Side-chain edits to a minibinder against a bacterial DUF7832 domain-containing protein

The target was a bacterial DUF7832 domain-containing protein, with the sequence: MKYDDASWHYSGDFPKDLPNEAGSTHIAMYAAWSALNGLASEYHTDECGAELAALRAREVTPREWFDRVSDGKLTDEDLSEAGNRFTAAYYVTNTQAGSLSDSYLEDYAGVFWAATSLYHVADTWTNFDAIAPIILKRYRWFTTRKSALRKFLGKWF

The starting minibinder had the sequence: NEDERDLLMLAIFRSLMPIFYRIYAQIVASGDNSDDAKRAKKLIRRILRTLHVLEFKVTARYNKRKLDDAASN

The two are predicted to dock like this:
């Protein structure tokens, strides 16, 4: 499953003052957070270990890392099973379920509300550090809620 | 058609965002820290968040459709 693709953003009607790479910044922030928090797949840990180490050391930006290892595409092959469960619920699902404003895009827009557009959010570790705690809070809530539900169901089945 | 609708929606969102930024900036510049001013700034940030989400989703939907149409040649 492909969750997002930079080309879906920069192809066609895109800010003329931005390079195509700006279409991947929001994706890169999420992918980098996932990789730095143990939710990356074996592709990243085993085949791209040097690139992941450079990201962890902040020797490259999130977007520099993401574009290099994933070519601007976030797929289920980038993430662990736990990462894919969280991404399906947080990154993708919110608009169809009629759920509250809890999606990644809504959180991203809430943090960067003052930007000219969300594509104008700069690829910096400062901006990563602004969004990363929000993603972490959502992930902790997601795992806690799922664990409580599984304990409840196991009690009765 | 879908293309014309999406482009119209984007034009509307993009014209509204500078207006709300300007109002927010005027409140900040006034130095008004009353409860009413704080509520107004919070509402404006929420409006801008919503406009950003809508602009982003419609941009991606429109551009992805153009890609899919080109690929089906």
């Amino acid at each position: 499953m492909k969750y997002d693709d930079a080309s879906w953003h920069y192809s066609g009607d895109f800010p003329k003052d931005l390079p195509n790479e700006a279409g991947s910044t929001h994706i890169a922030m999420y992918a980098a957070w996932s990789a730095l928090n143990g939710l990356a797949s074996e592709y990243h840990t085993d085949e791209c270990g040097a690139e992941l180490a450079a990201l962890r050391a902040r020797e490259v930006t999130p977007r520099e890392w993401f574009d290099r290892v994933s070519d601007g595409k976030l797929t289920d092959e980038d993430l662990s099973e736990a990462g894919n469960r969280f991404t399906a619920a947080y990154y993708v699902t919110n608009t169809q379920a009629g759920s509250l404003s809890d999606s990644y895009l809504e959180d991203y827009a809430g943090v960067f509300w003052a930007a000219t557009s969300l594509y104008h959010v700069a690829d910096t570790w400062t901006n990563f550090d602004a969004i990363a705690p929000i993603i972490l809070k959502r992930y902790r809530w997601f795992t806690t809620r799922k664990s409580a539900l599984r304990k409840f169901l196991g009690k009765w089945f | 058609n879908e293309d014309e609708r999406d482009l119209l929606m984007l034009a509307i969102f993009r014209s509204l965002m500078p207006i709300f930024y300007r109002i927010y900036a005027q409140i900040v510049a006034s130095g008004d820290n009353s409860d009413d001013a704080k509520r107004a700034k919070k509402l404006i940030r929420r409006i801008l968040r919503t406009l950003h989400v809508l602009e982003f989703k419609v941009t991606a939907r429109y551009n992805k459709r153009k890609l899919d149409d080109a690929a089906s040649n």

All structures and binding outcomes described here were computed predictions, not laboratory measurements.

The first step, R14N+R49F, probably lowered affinity for the target sharply, according to the model. In the binder's first helix, Arg14 had formed a salt bridge with target Asp13, while Arg49 in the second helix had rested against target Ala109 and Gly110. The variant could not be placed on the target with confidence, so neither edit could be singled out. The starting sequence remained the working design.

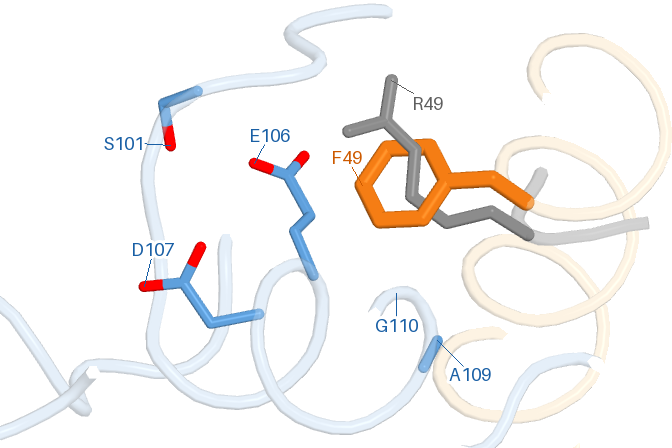
R49F near target Glu106, Ala109 and Gly110, with the old side chain in gray, the new one in orange and target residues in blue. Only one of the repeated predictions is pictured each time, with dashes for its possible hydrogen bonds; the discussion ignores those that don't recur across predictions.

With V53Y+K57H engineered into the second helix, the target was predicted to find the binder a looser partner. Tyr53 kept valine's contacts with target Leu105 and Glu106 and reached Leu100, but His57 lost lysine's steady contact with Leu105. Further along, binder Asn63 no longer lay against target Ser11, suggesting that the bulky ring or the shorter neighbour had unsettled the helix. Both edits were dropped.

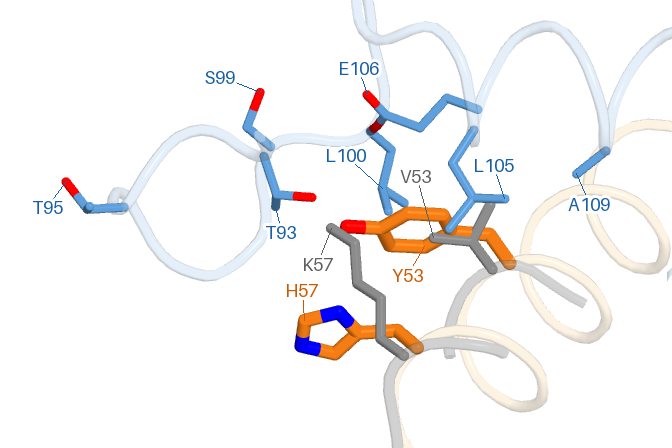
V53Y+K57H beside target Leu100, Leu105 and Glu106.

The F56M+K57I variant was thought to leave the binder better able to bind the target. Met56 occupied the same pocket as phenylalanine, among target His9, His26, Leu105, Leu118 and Tyr119, and Ile57 met Leu105 as lysine had. A flexible methionine or a nonpolar isoleucine may have fitted more comfortably, but the unchanged partners did not explain the gain. This variant became the working design.

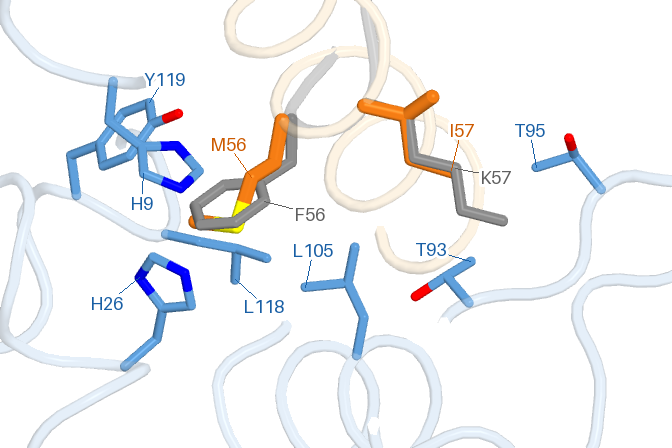
F56M+K57I among target His9, His26, Leu105, Leu118 and Tyr119.

Predicted binding deteriorated after Y24K+A60V. In the first helix, Lys24 still lay against target Trp113, though a thin, charged chain was probably a poorer match for the indole than tyrosine's ring. In the second, Val60 made fuller contact with target Trp8 and His9, which alanine had only grazed. The pair was rejected without the two effects being separated.

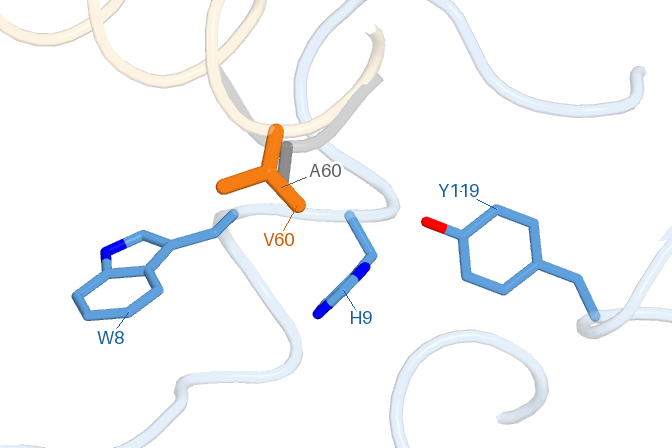
A60V beside target Trp8, His9 and Tyr119.

According to the model, Y24E+A60G probably lowered affinity by a large margin. Glu24 scarcely reached target Trp113, and Gly60 only brushed target Trp8, His9 and Tyr119. Both edits removed nonpolar surface facing aromatic residues, and glycine also tends to destabilize helices, so either could have contributed. The working design was unchanged.

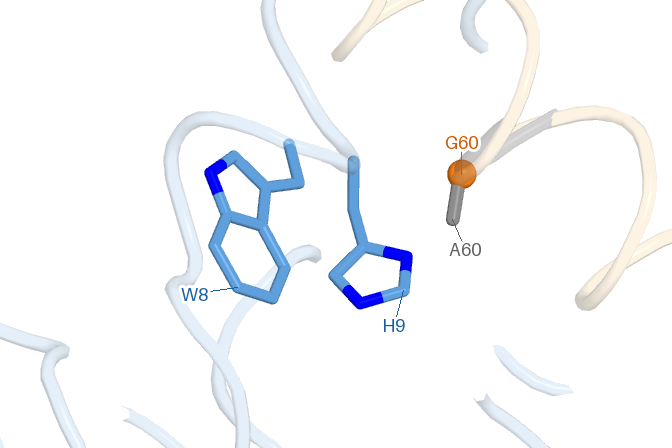
A60G opposite target Trp8 and His9.

With H52M+L67Q built in, the target was expected to find the binder an essentially unchanged partner. Met52 gave up histidine's hydrogen bonds to the backbone of target Trp113 and Ala115, but nestled against both residues, along with Ser117 and Leu118. Gln67 made the opposite trade, replacing leucine's contact with target Trp8 by hydrogen bonds to Ser7 and Ser11. Binder Met17 also gained contact with target Ser117, and binder Asn63 with Trp8. Gains and losses may have cancelled, and neither edit was kept.

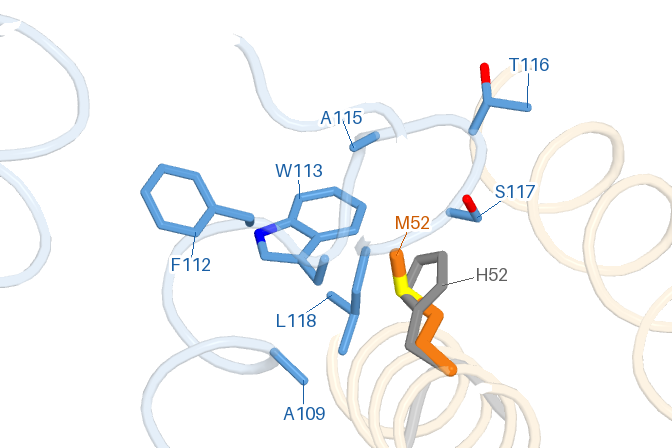
H52M against target Trp113, Ala115, Ser117 and Leu118.

The M56H+L67I variant was thought to be less able to bind the target. His56 kept methionine's pocket partners and added a hydrogen bond to target His26, while Ile67 retained target Trp8 and Ser11 but lost Ser7. One hydrogen bond may not have repaid the cost of burying a polar ring beside leucines, although the isoleucine could also have been responsible. The variant was set aside.

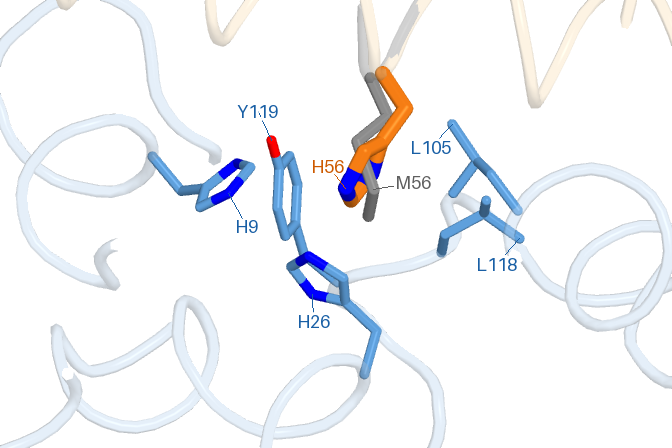
M56H among target His9, His26, Leu105, Leu118 and Tyr119.

After Y21F+A60N, modelled binding deteriorated. Phe21, in the first helix, touched target Trp113 as well as Ala114, the residue that tyrosine had contacted, and Asn60 sat closer to target Trp8 and His9 than alanine had. These added contacts did not account for the decline. Asparagine's polarity and weak helix preference were possible causes, as was the missing tyrosine hydroxyl. Neither edit was retained.

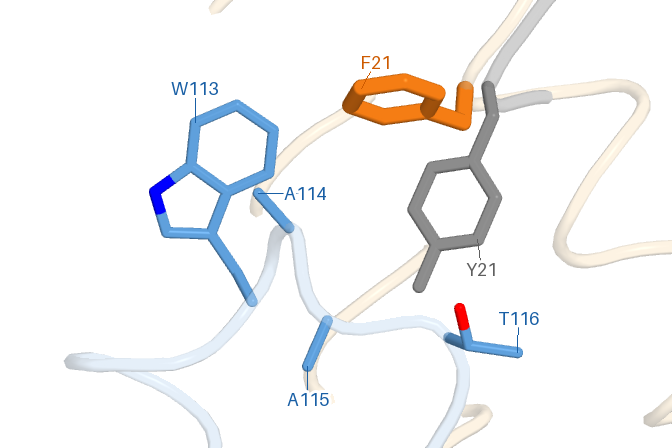
Y21F beside target Trp113, Ala114 and Ala115.

The model indicated that N63L+K64Q probably reduced affinity severely, and it found no reliable bound arrangement. In the working design, Asn63 had hydrogen-bonded to the backbone of target His9 and Asp13 and touched Gly12, while Lys64 had leaned on target Trp8. Leucine's side chain cannot form such bonds, making their loss a plausible cause, though the edit was not tested alone. Both were discarded.

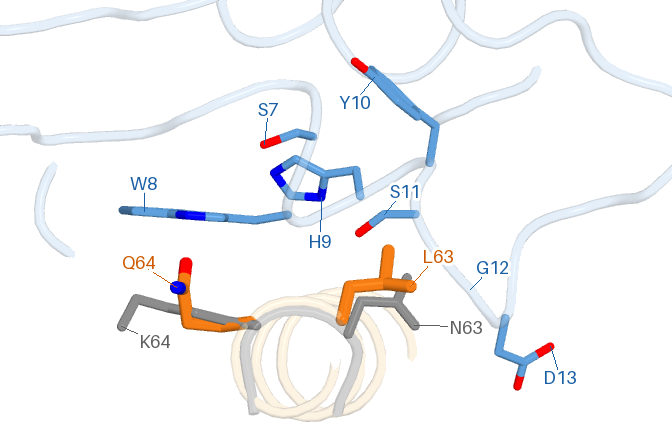
N63L+K64Q, overlaid on the earlier design's pose, near target Trp8, His9, Gly12 and Asp13.

Given T59L+L67D, the target was predicted to find the binder a looser partner. Leu59 preserved threonine's contact with target Tyr119 and extended to Asp13, bringing a nonpolar group next to a carboxylate. Asp67 hydrogen-bonded to target Ser11 but surrendered leucine's packing against Ser7, Trp8 and Ser11. Unlike the longer glutamine tried earlier, it formed no bond to Ser7. Either edit could have been costly, and the working design stood.

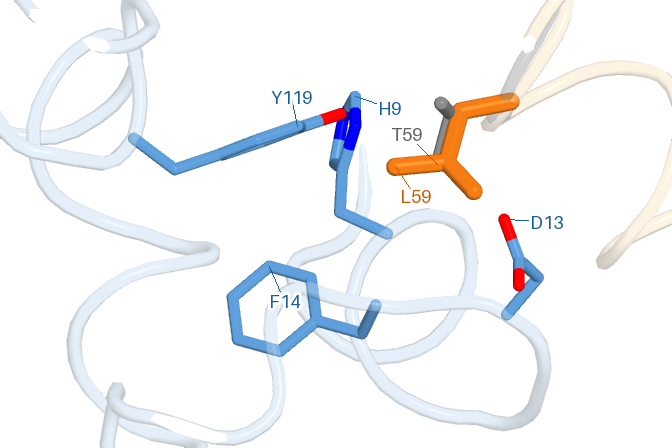
T59L between target Asp13 and Tyr119.

The I57K+A60V variant was thought to leave the binder better able to bind the target. The restored Lys57 reached target Thr93 in addition to Leu105, and Val60 settled against target Trp8 and His9, where a slightly larger nonpolar group plausibly filled space left by alanine. Both edits entered the working design. Because valine had also appeared in the weaker Y24K+A60V variant, that earlier loss now seemed more likely to reflect Lys24.

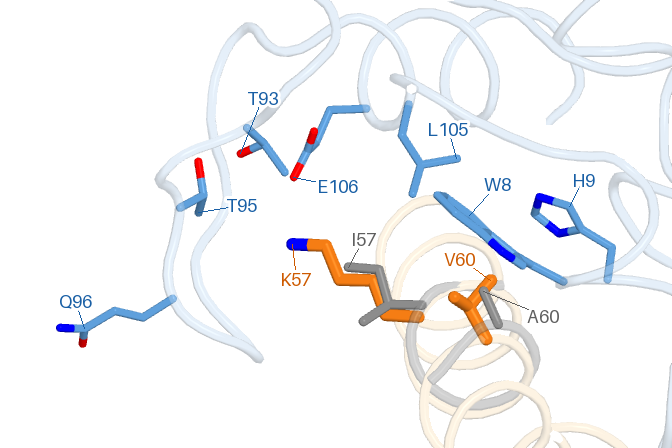
I57K+A60V with target Trp8, His9, Thr93 and Leu105.

Predicted binding remained comparable after Y21L+R46E. Leu21 kept tyrosine's contact with target Ala114 but not with Trp113, and binder position 46 made no lasting contact as either arginine or glutamate. An aromatic ring at position 21 thus appeared dispensable, and the charge reversal seemed to be tolerated away from the interface. The edits were not carried forward.

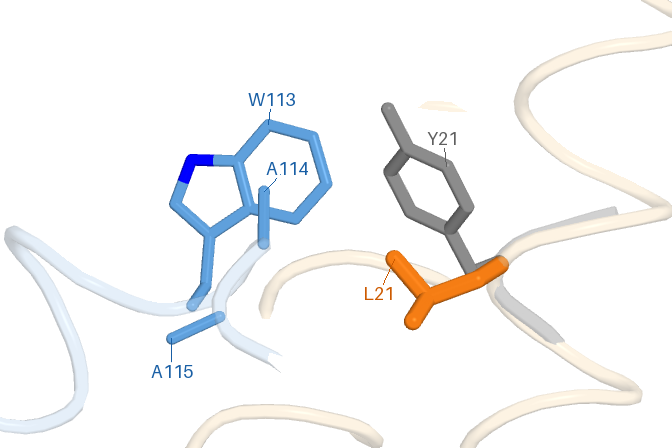
Y21L near target Trp113, Ala114 and Ala115.

Per the model, V53Y+V60Y probably lowered affinity substantially. The tyrosines met the same target residues as the valines, Leu105 and Glu106 at position 53 and Trp8 and His9 at position 60. Elsewhere, binder Leu7 lost contact with target Asp13, and binder Asn63 with Ser11, the latter as in the earlier V53Y variant. The large rings may have propped the helix away from the surface. Both valines were kept.

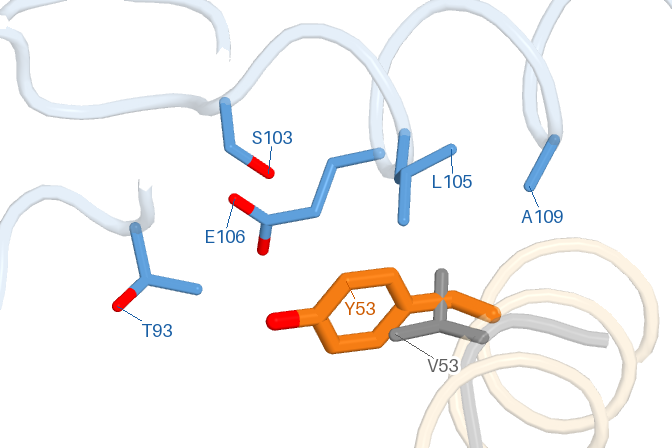
V53Y beside target Leu105, Glu106 and Ala109.

With E55K+K57Q introduced, the target was expected to find the binder a looser partner. Lys55 only skimmed target Ser117, as glutamate had, and brushed Asp13 without forming a salt bridge. Gln57 made only faint contact with target Thr93 and Leu105. Binder Tyr21 gained hydrogen bonds to the backbone of target Trp113 and Ala115, and binder Asn63 gained one to Ser11. However, binder Leu7 and Tyr62 lost target Asp13, and binder Thr59 lost Tyr119. The lost packing apparently outweighed the new bonds, and the pair was rejected.

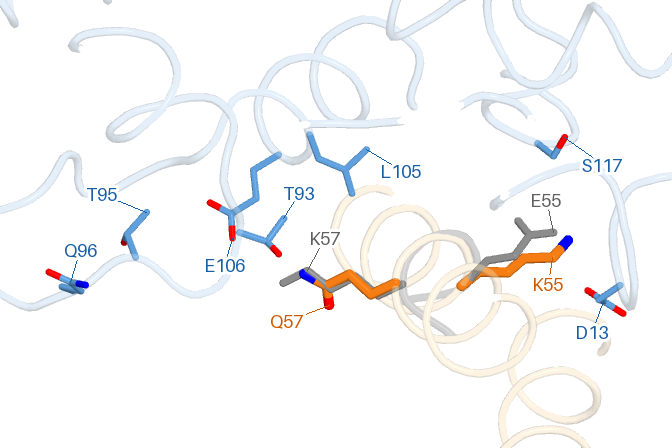
E55K+K57Q with target Asp13, Thr93, Leu105 and Ser117.

The M17T+M56F variant was thought to be about as able to bind the target as the working design. Thr17, like methionine, sat at the margin of the interface near target Thr116, and Phe56 returned to the same pocket partners. Binder Lys57 gained a hydrogen bond to the backbone of target Ser99, while binder His52 lost contact with Ser117. The pocket seemed to accept either hydrophobic residue, which cautioned against crediting the earlier gain to methionine alone. Neither edit was adopted.

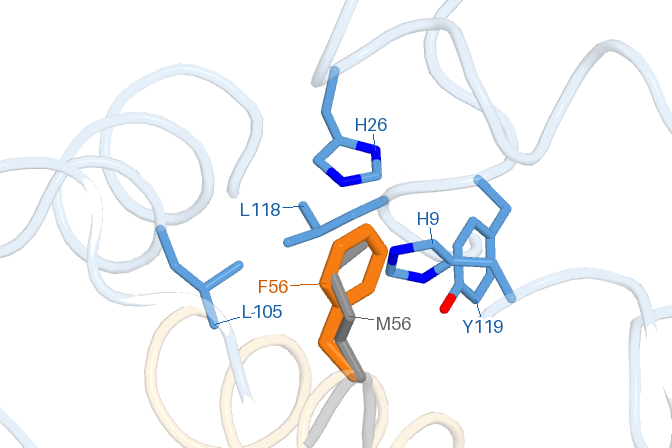
M56F among target His9, His26, Leu105, Leu118 and Tyr119.

Modelled binding remained comparable after R14E+E55F. Glu14 lost arginine's salt bridge with target Asp13 and found no stable partner, whereas Phe55 lay against target Pro15, Ser117 and Tyr119, a patch that glutamate had hardly reached. Either the salt bridge mattered little or the new packing compensated for it. Its loss alone therefore seemed an unlikely explanation for the first step's result. The working design was left unchanged.

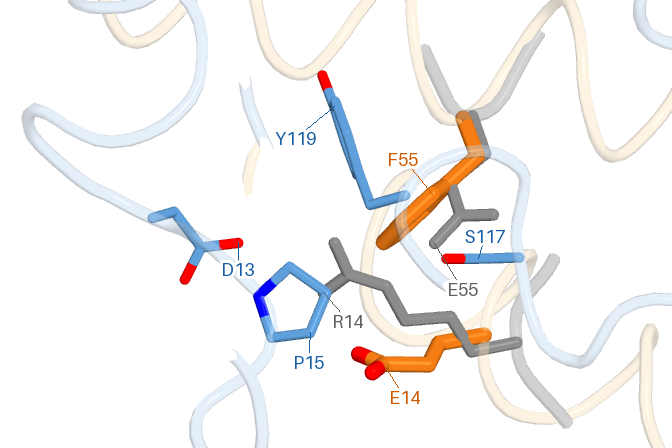
R14E+E55F near target Asp13, Pro15, Ser117 and Tyr119.

The best design overall came from the I57K+A60V step and differed from the start only by F56M+A60V. It had a confidently modelled interface and was predicted to bind far better than the starting binder. Its sequence was: NEDERDLLMLAIFRSLMPIFYRIYAQIVASGDNSDDAKRAKKLIRRILRTLHVLEMKVTVRYNKRKLDDAASN

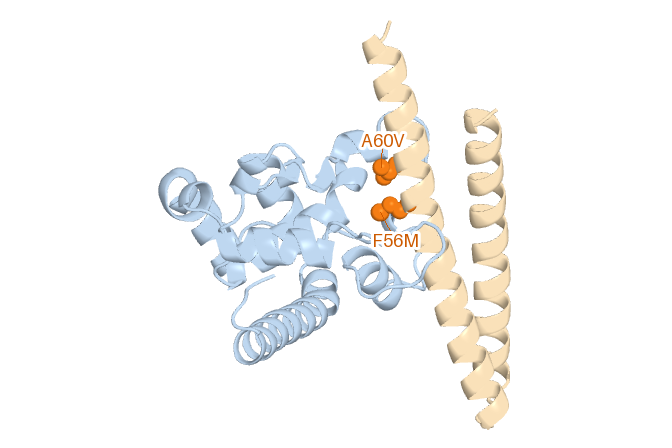
The final complex, with the target in pale blue, the binder in pale orange and side chains that differ from the start as orange spheres.

Since all edits were made in pairs, the preferences at single positions remained inferences. The predictions favored an interface carried mainly by the binder's second helix, with methionine or phenylalanine at position 56 filling the pocket formed by target His9, His26, Leu105, Leu118 and Tyr119. Around it, they favored compact valines at position 53, facing target Leu105 and Glu106, and at position 60, facing target Trp8 and His9, with a long lysine at 57 reaching target Thr93 and Leu105. They also supported keeping binder Asn63 for hydrogen bonds to the target backbone around His9 to Asp13, binder Tyr24 against target Trp113, and binder Arg49, Thr59 and Lys64 in place. Histidine at 52 and leucine at 67 were suitable, although methionine and glutamine were tolerated together, and positions 17, 21 and 46 appeared permissive.

The predictions disfavored variants with tyrosine at 53 or 60, glycine or asparagine at 60, histidine at 56, a charged residue at 24, histidine or glutamine at 57, isoleucine or aspartate at 67, or leucine at 63. Overall, they favored well-sized nonpolar side chains and preserved backbone hydrogen bonds over extra bulk or new polar contacts gained at the expense of packing.